User: The target is a nuclear transport factor 2 family protein from an Acidimicrobiia bacterium.

Target sequence: MTTAERPITESRIREFFDACNAGDVDAIASFFTHDAVYYGSLGPDDDGTAYRGVDEVRAGMAAFLGNYRDAHYSDVSVHVLGDRGFATWTFSGVPPSGEPFRYRGVDILEFAGNLIKKKDAFRKERTEPTGR

Starting nanobody, numbered sequentially like the target: QVQLVESGGGLVQAGGSLRLSCAASGSTFEILLMGWYRQAPGKERELVAAIAVMDGATYYADSVKGRFTISRDNAKNTVYLQMNSLKPEDTAVYYCAAIDWSDYTRYWGQGTQVTVSS

Predicted complex (target, then binder):
Amino acid sequence: MTTAERPITESRIREFFDACNAGDVDAIASFFTHDAVYYGSLGPDDDGTAYRGVDEVRAGMAAFLGNYRDAHYSDVSVHVLGDRGFATWTFSGVPPSGEPFRYRGVDILEFAGNLIKKKDAFRKERTEPTGR
Amino acid sequence: QVQLVESGGGLVQAGGSLRLSCAASGSTFEILLMGWYRQAPGKERELVAAIAVMDGATYYADSVKGRFTISRDNAKNTVYLQMNSLKPEDTAVYYCAAIDWSDYTRYWGQGTQVTVSS
Repeated sequence: MTTAERPITESRIREFFDACNAGDVDAIASFFTHDAVYYGSLGPDDDGTAYRGVDEVRAGMAAFLGNYRDAHYSDVSVHVLGDRGFATWTFSGVPPSGEPFRYRGVDILEFAGNLIKKKDAFRKERTEPTGR
Repeated sequence: QVQLVESGGGLVQAGGSLRLSCAASGSTFEILLMGWYRQAPGKERELVAAIAVMDGATYYADSVKGRFTISRDNAKNTVYLQMNSLKPEDTAVYYCAAIDWSDYTRYWGQGTQVTVSS
């Protein structure tokens, strides 16, 4: 029996964020359909930098998370509306530059059964250089 | 300004091997992810293999696992794709790609043709 046979639940999406927080790359990938698309919250294109297909999604998400020490999603709030939903969160971590970094964001989600078909990520842009 | 230059493509018989190279150059350049894509005639471009620069983790498409190996030479800022047990269905233009750490811009090489004859 595959996870795609059951409807998505809020609890299932929280498990996805738990996998992200654990850095469990194979678990992260297991939440996506084979043809999934992930639109990153950064990038020069209208959709940010896009990752297409589960293999690219796995590599892209893992590289993003691995680029930060202590990468972590907190304050996760999940809402499922049939085959669509969204999750709001706070992301934090320490990038190679060494300065701790955090921002709030949202994923707009589309599902196929119990799997993510589309993850469209947006973040609050924190302007620089005022930092104070 | 990032330039990616591929080499190593060519014609090979089924069962054979090729090694592709991709050298990255430019002014300030911090790579998040580097990898290889391929595009066969009439098909969409697809990821073949990728390597994350920070921790060296590697990722492969299912169709090439066990046959292809991606590696990186940090000193030369160069990524390699060792392709073994080549099949006719591996025939494609192979593109090097890299994602810049700072702004997530994706850069592409010009591509190198790999042709596997039966």

All structures and outcomes here are computed, not measured in experiments.

The binder's M54, in CDR2, rests against target N67 and P96. Does M54R improve binding over the starting design?

Reply: Yes, predicted binding improves, making this the current lead. Arginine keeps both contacts and adds a hydrogen bond to N67, which probably explains the gain.

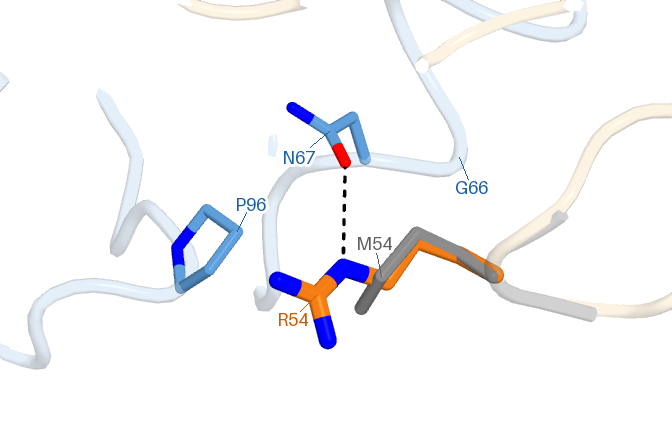
M54R near target G66, N67 and P96, with the old side chain gray, the new one orange and target residues blue. These views use one predicted model apiece and draw its polar contacts as dashes; the text counts only contacts that most of the models share.

User: In CDR3, Y104 touches target L42, and its backbone hydrogen-bonds to T49. Would Y104G bind better or worse than the current lead?

Reply: Worse, by prediction. The backbone bond survives, but the L42 contact goes, and binder T105 leaves target P44. Glycine likely sacrifices packing and loosens the loop.

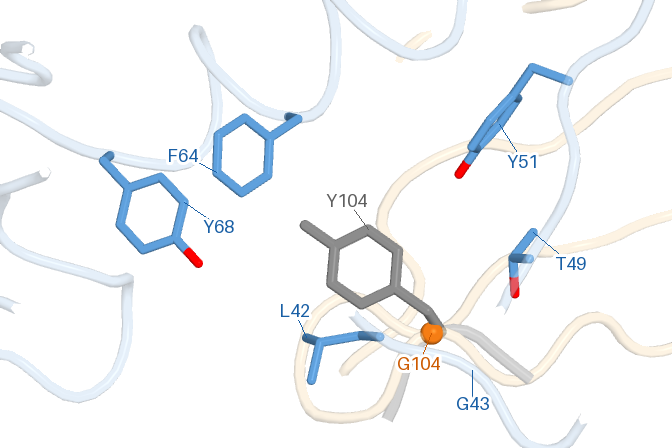
Y104G near target L42, T49 and Y51.

User: Y59 in CDR2 lies against target helix residues R58, A59 and A62, while S102 in CDR3 grazes L42. Would Y59P+S102E compromise the binder's hold?

Reply: Unlikely; the modelled hold stays about the same, and the lead stands. Proline keeps R58 and A59 but loses A62, and E102 still only grazes L42. Binder D55 gains contact with target G66, so small changes may cancel.

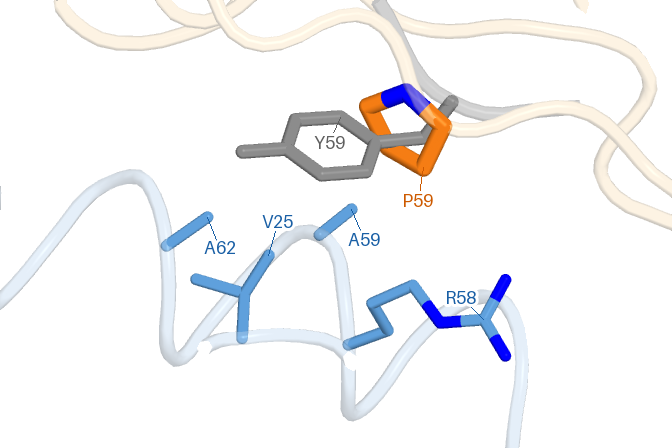
Y59P near target R58, A59 and A62.

User: T105 in CDR3 touches target P44, and S102 skims L42. How would S102W+T105F affect binding?

Reply: Very negatively, most likely. No reliable complex is predicted. Two large rings may crowd CDR3 against the target's loop, but neither can be blamed individually.

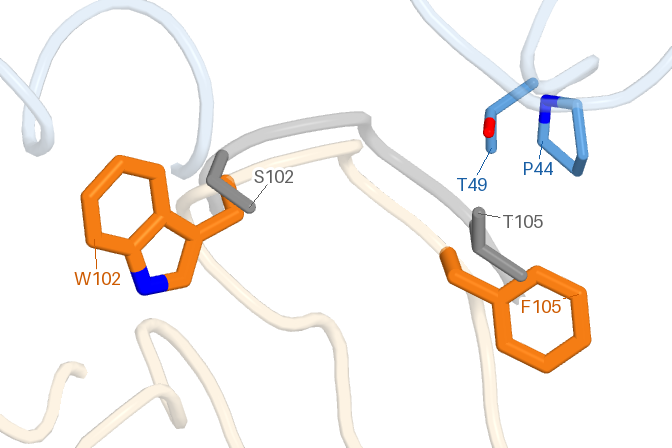
S102W+T105F near target P44 and T49.

User: R54 contacts target N67 and P96, W101 meets those and P95, D103 has a backbone bond with G43, and Y104 meets L42 and T49. Is R54I+W101Y+D103N+Y104H an upgrade or a downgrade?

Reply: A predicted downgrade. I54 loses N67, Y101 loses P95, and N103 merely brushes G43 and P44, while H104 keeps tyrosine's contacts. The lost hydrogen bonds at 54 and 103 may matter, though their effects cannot be separated.

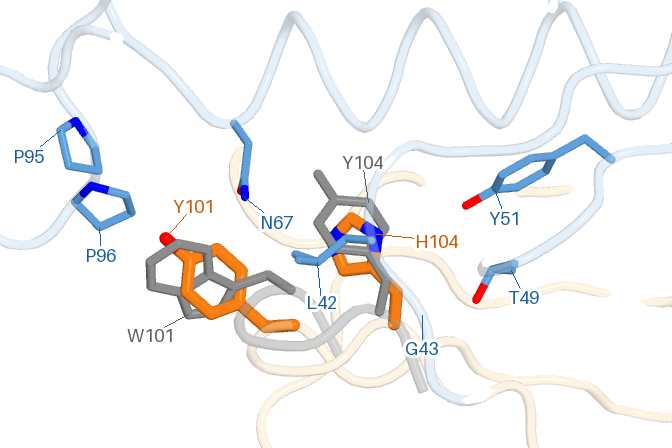
W101Y and Y104H near target L42, T49, N67, P95 and P96.

User: A52 in CDR2 touches target A63, and S102 has its faint L42 contact. Does A52V+S102L improve on the current lead?

Reply: Yes, computed binding improves, and both mutations carry forward. V52 stays on A63, L102 still just skims L42, and binder Y59 now reaches target V25. Valine may fit the helix's small alanine more snugly, but neither mutation is isolated.

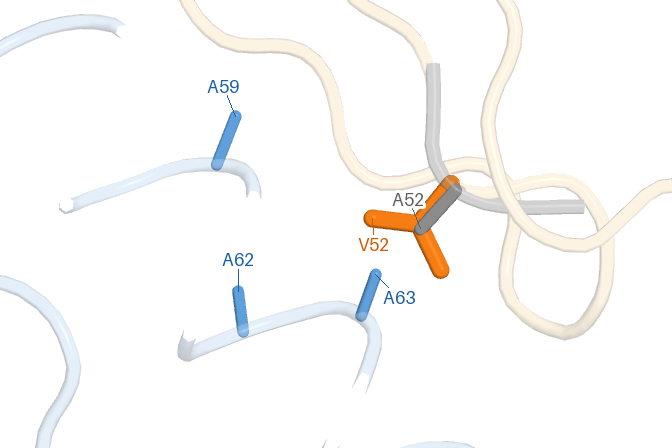
A52V near target A59, A62 and A63.

User: Y104 now sits against target L42 and F64, with its backbone bond to T49. Would Y104E bind better or worse?

Reply: Far worse, the prediction says. Glutamate keeps L42 and T49 and adds a hydrogen bond to Y51, but loses F64. In this background, the new bond apparently cannot repay putting a charge beside hydrophobic residues.

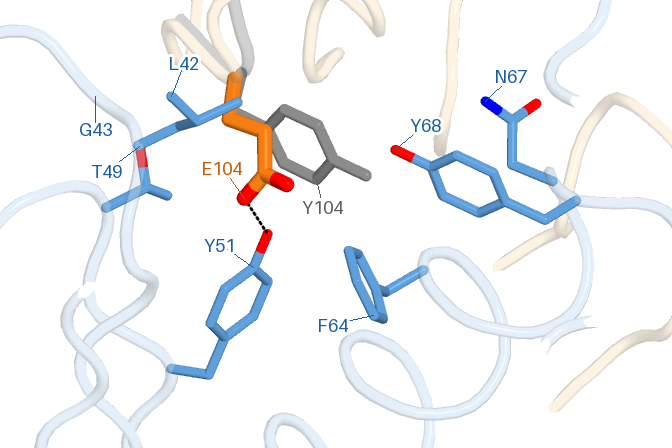
Y104E near target L42, T49, Y51 and F64.

User: In CDR1, F29 has no lasting target contact and L32 touches A63 and N67. Y104 meets target L42, F64 and T49, and T105 meets P44. Would F29S+L32F+Y104E+T105I compromise the hold?

Reply: Unlikely; the hold is predicted to tighten, and this becomes the current lead. S29 makes no steady contact, while F32 and I105 keep their predecessors' partners. E104 again trades F64 for the Y51 bond, but now also nestles against T49.

Since Y104E alone fares so poorly, its effect evidently depends on the accompanying mutations. Greater hydrophobic bulk at 32 and 105 may seat the loops better, though no single mutation earns the credit.

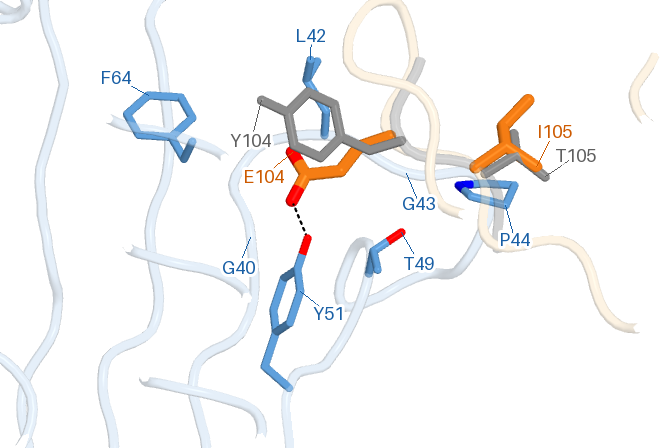
Y104E and T105I near target L42, P44, T49 and Y51.

User: Neither E30 in CDR1 nor A57 in CDR2 contacts the target consistently. What is the impact of E30S+A57K?

Reply: Positive, most likely, so the pair joins the lead. Neither new residue makes a steady contact, so contacts don't explain the predicted gain. A more positive binder might suit this acidic target, but that is conjecture.

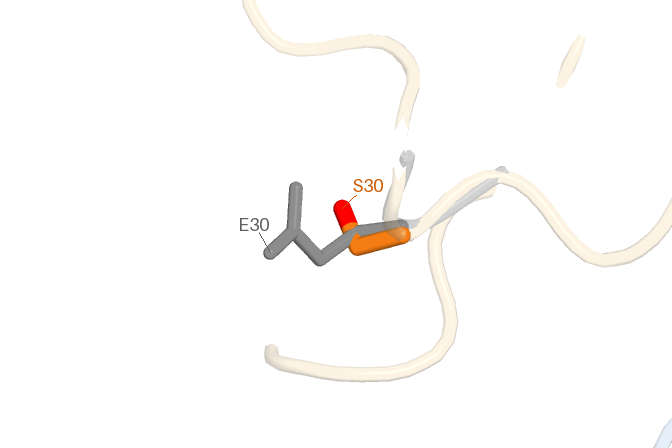
E30S, with no target residue close enough to draw.

User: Binder D55 in CDR2 has no regular partner, and D103 bonds backbone to backbone with target G43. Is D55N+D103T an upgrade or a downgrade?

Reply: Neither; it is a predicted sideways move and is not kept. T103 preserves the bond, which needs no particular side chain, and N55 brushes target G66. Binder Y59 loses target A59, and binder R54 nears the like-charged target R69, with little net effect.

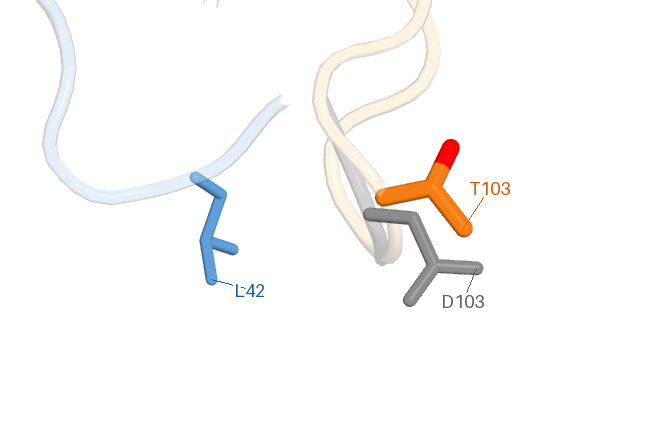
D103T near target L42.

User: L33 in CDR1 covers target A59 and A63. E104 touches L42 and hydrogen-bonds to T49 and Y51. Does L33K+E104L improve binding?

Reply: No, predicted binding declines sharply, with no trustworthy placement of the binder. Lysine would bring a charge onto a nonpolar helix patch, and leucine cannot hydrogen-bond to Y51 through its side chain. Either could contribute.

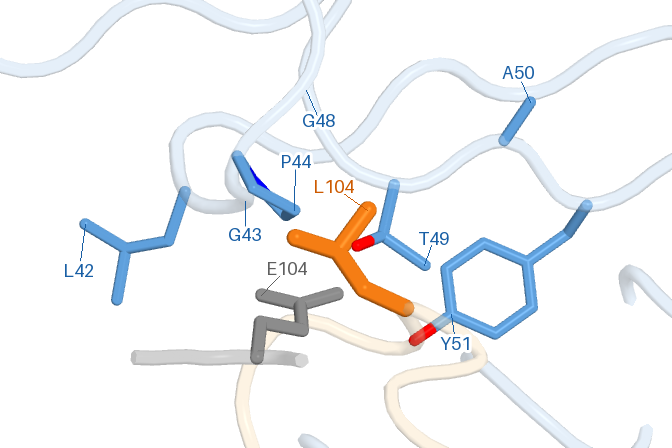
E104L, laid onto the lead's pose, near target L42, T49 and Y51.

User: I105 touches target P44. R106 in CDR3 forms a salt bridge with E56 and a hydrogen bond to the A50 backbone. Would I105F+R106Y bind better or worse?

Reply: Much worse in the model, which finds no dependable arrangement. Tyrosine cannot replace the salt bridge, a plausible cause. However, both mutants with F105 fare very poorly, so that ring is also suspect.

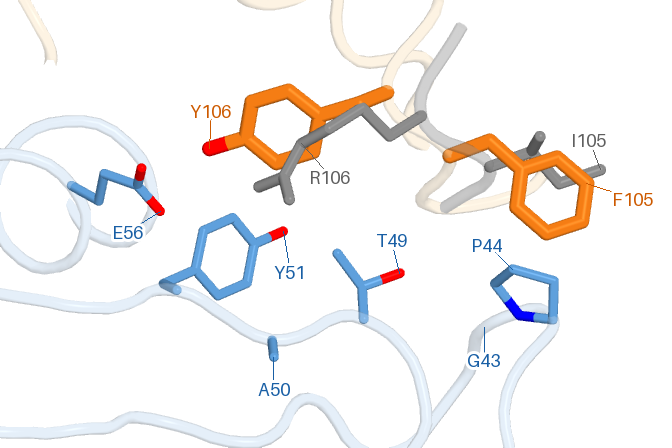
I105F+R106Y near target P44, A50 and E56.

User: Y59 spans target V25, R58, A59 and A62, and I99 in CDR3 leans on Y51. Would Y59K+I99L compromise the hold?

Reply: Yes, probably severely; no convincing complex is predicted. Lysine could be repelled by target R58, or leucine's different branching could fit Y51 poorly.

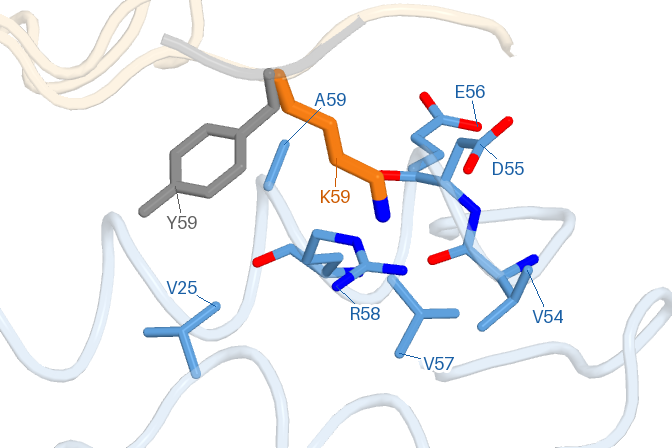
Y59K, laid onto the lead's pose, near target V25, R58 and A59.

User: Binder D55 still lacks a steady partner. What does D55N do alone?

Reply: Its predicted impact is negligible, so the lead stays. Asparagine only grazes target G66. This position seems peripheral, and the result suggests D103T is also roughly neutral in the earlier pair.

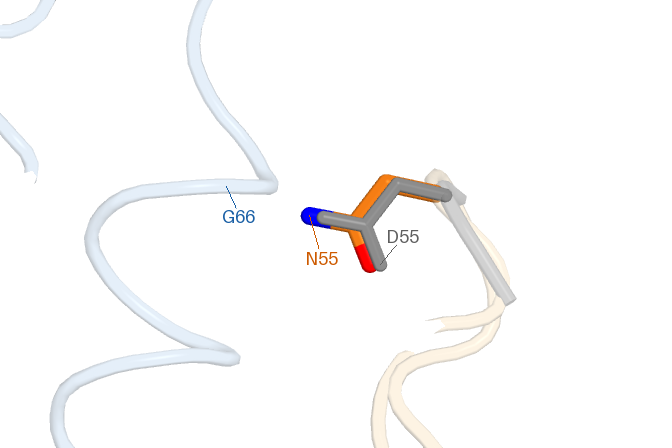
D55N near target G66.

User: V52 touches target A62 and A63, and W101 lies against N67, P95 and P96. Is V52L+W101L an upgrade or a downgrade?

Reply: A large predicted downgrade, with no credible docking. Leucine at 101 lacks the broad ring that suits proline contacts, while at 52 it may be too long beside the helix.

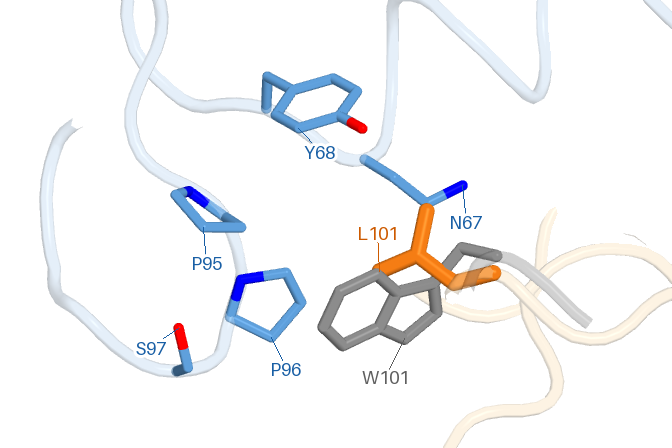
W101L near target N67, P95 and P96.

User: F32 meets target A63 and N67, and Y59 reaches V25, R58, A59 and A62. Does F32Y+Y59L improve binding?

Reply: No, computed binding falls steeply. Y32 adds target F64, but L59 loses V25 and A62. Binder K57 now touches V25, and binder R54 approaches target R69, another positive charge. The earlier Y59P mutant loses A62 without a net penalty, so lost coverage may not be the whole cause; the hydroxyl at 32 may also fit poorly.

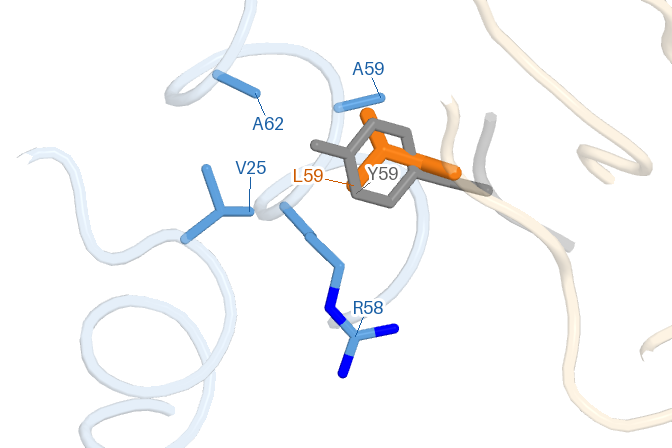
Y59L near target V25, R58, A59 and A62.

User: Which design is best overall, and what does this target want?

Reply: The lead reached with E30S+A57K is best. It carries F29S+E30S+L32F+A52V+M54R+A57K+S102L+Y104E+T105I and is predicted to bind far better than the start, with a confidently modelled interface.

Final sequence: QVQLVESGGGLVQAGGSLRLSCAASGSTSSIFLMGWYRQAPGKERELVAAIVVRDGKTYYADSVKGRFTISRDNAKNTVYLQMNSLKPEDTAVYYCAAIDWLDEIRYWGQGTQVTVSS

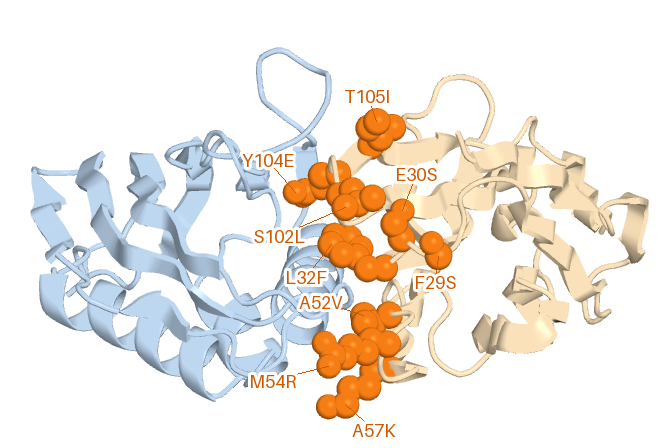
The whole final complex, with the target pale blue, the binder pale orange and side chains that differ from the start as orange spheres.

The predictions favor hydrophobic binder residues F32, L33, V52 and Y59 over the target helix around A59, A62 and A63. Near that helix's end, they favor R54 hydrogen-bonding to the G66 and N67 backbone, and W101's broad ring against P95 and P96. Target E56 is held by R106's salt bridge and framework Y37's hydrogen bond, with L47 alongside.

In CDR3, aliphatic I99 and I105 meet target Y51 and P44, while the backbone at 103 and 104 bonds to G43 and T49. Glutamate at 104 is favored only with its companion mutations. Binder positions 55 and 103 appear to tolerate small polar replacements.

The predictions argue against glycine at 104. Less certainly, because these mutations come in combinations, they discourage lysine at 33 or 59, bulky rings at 102 and 105, a smaller side chain at 101, and giving up the arginine at 106.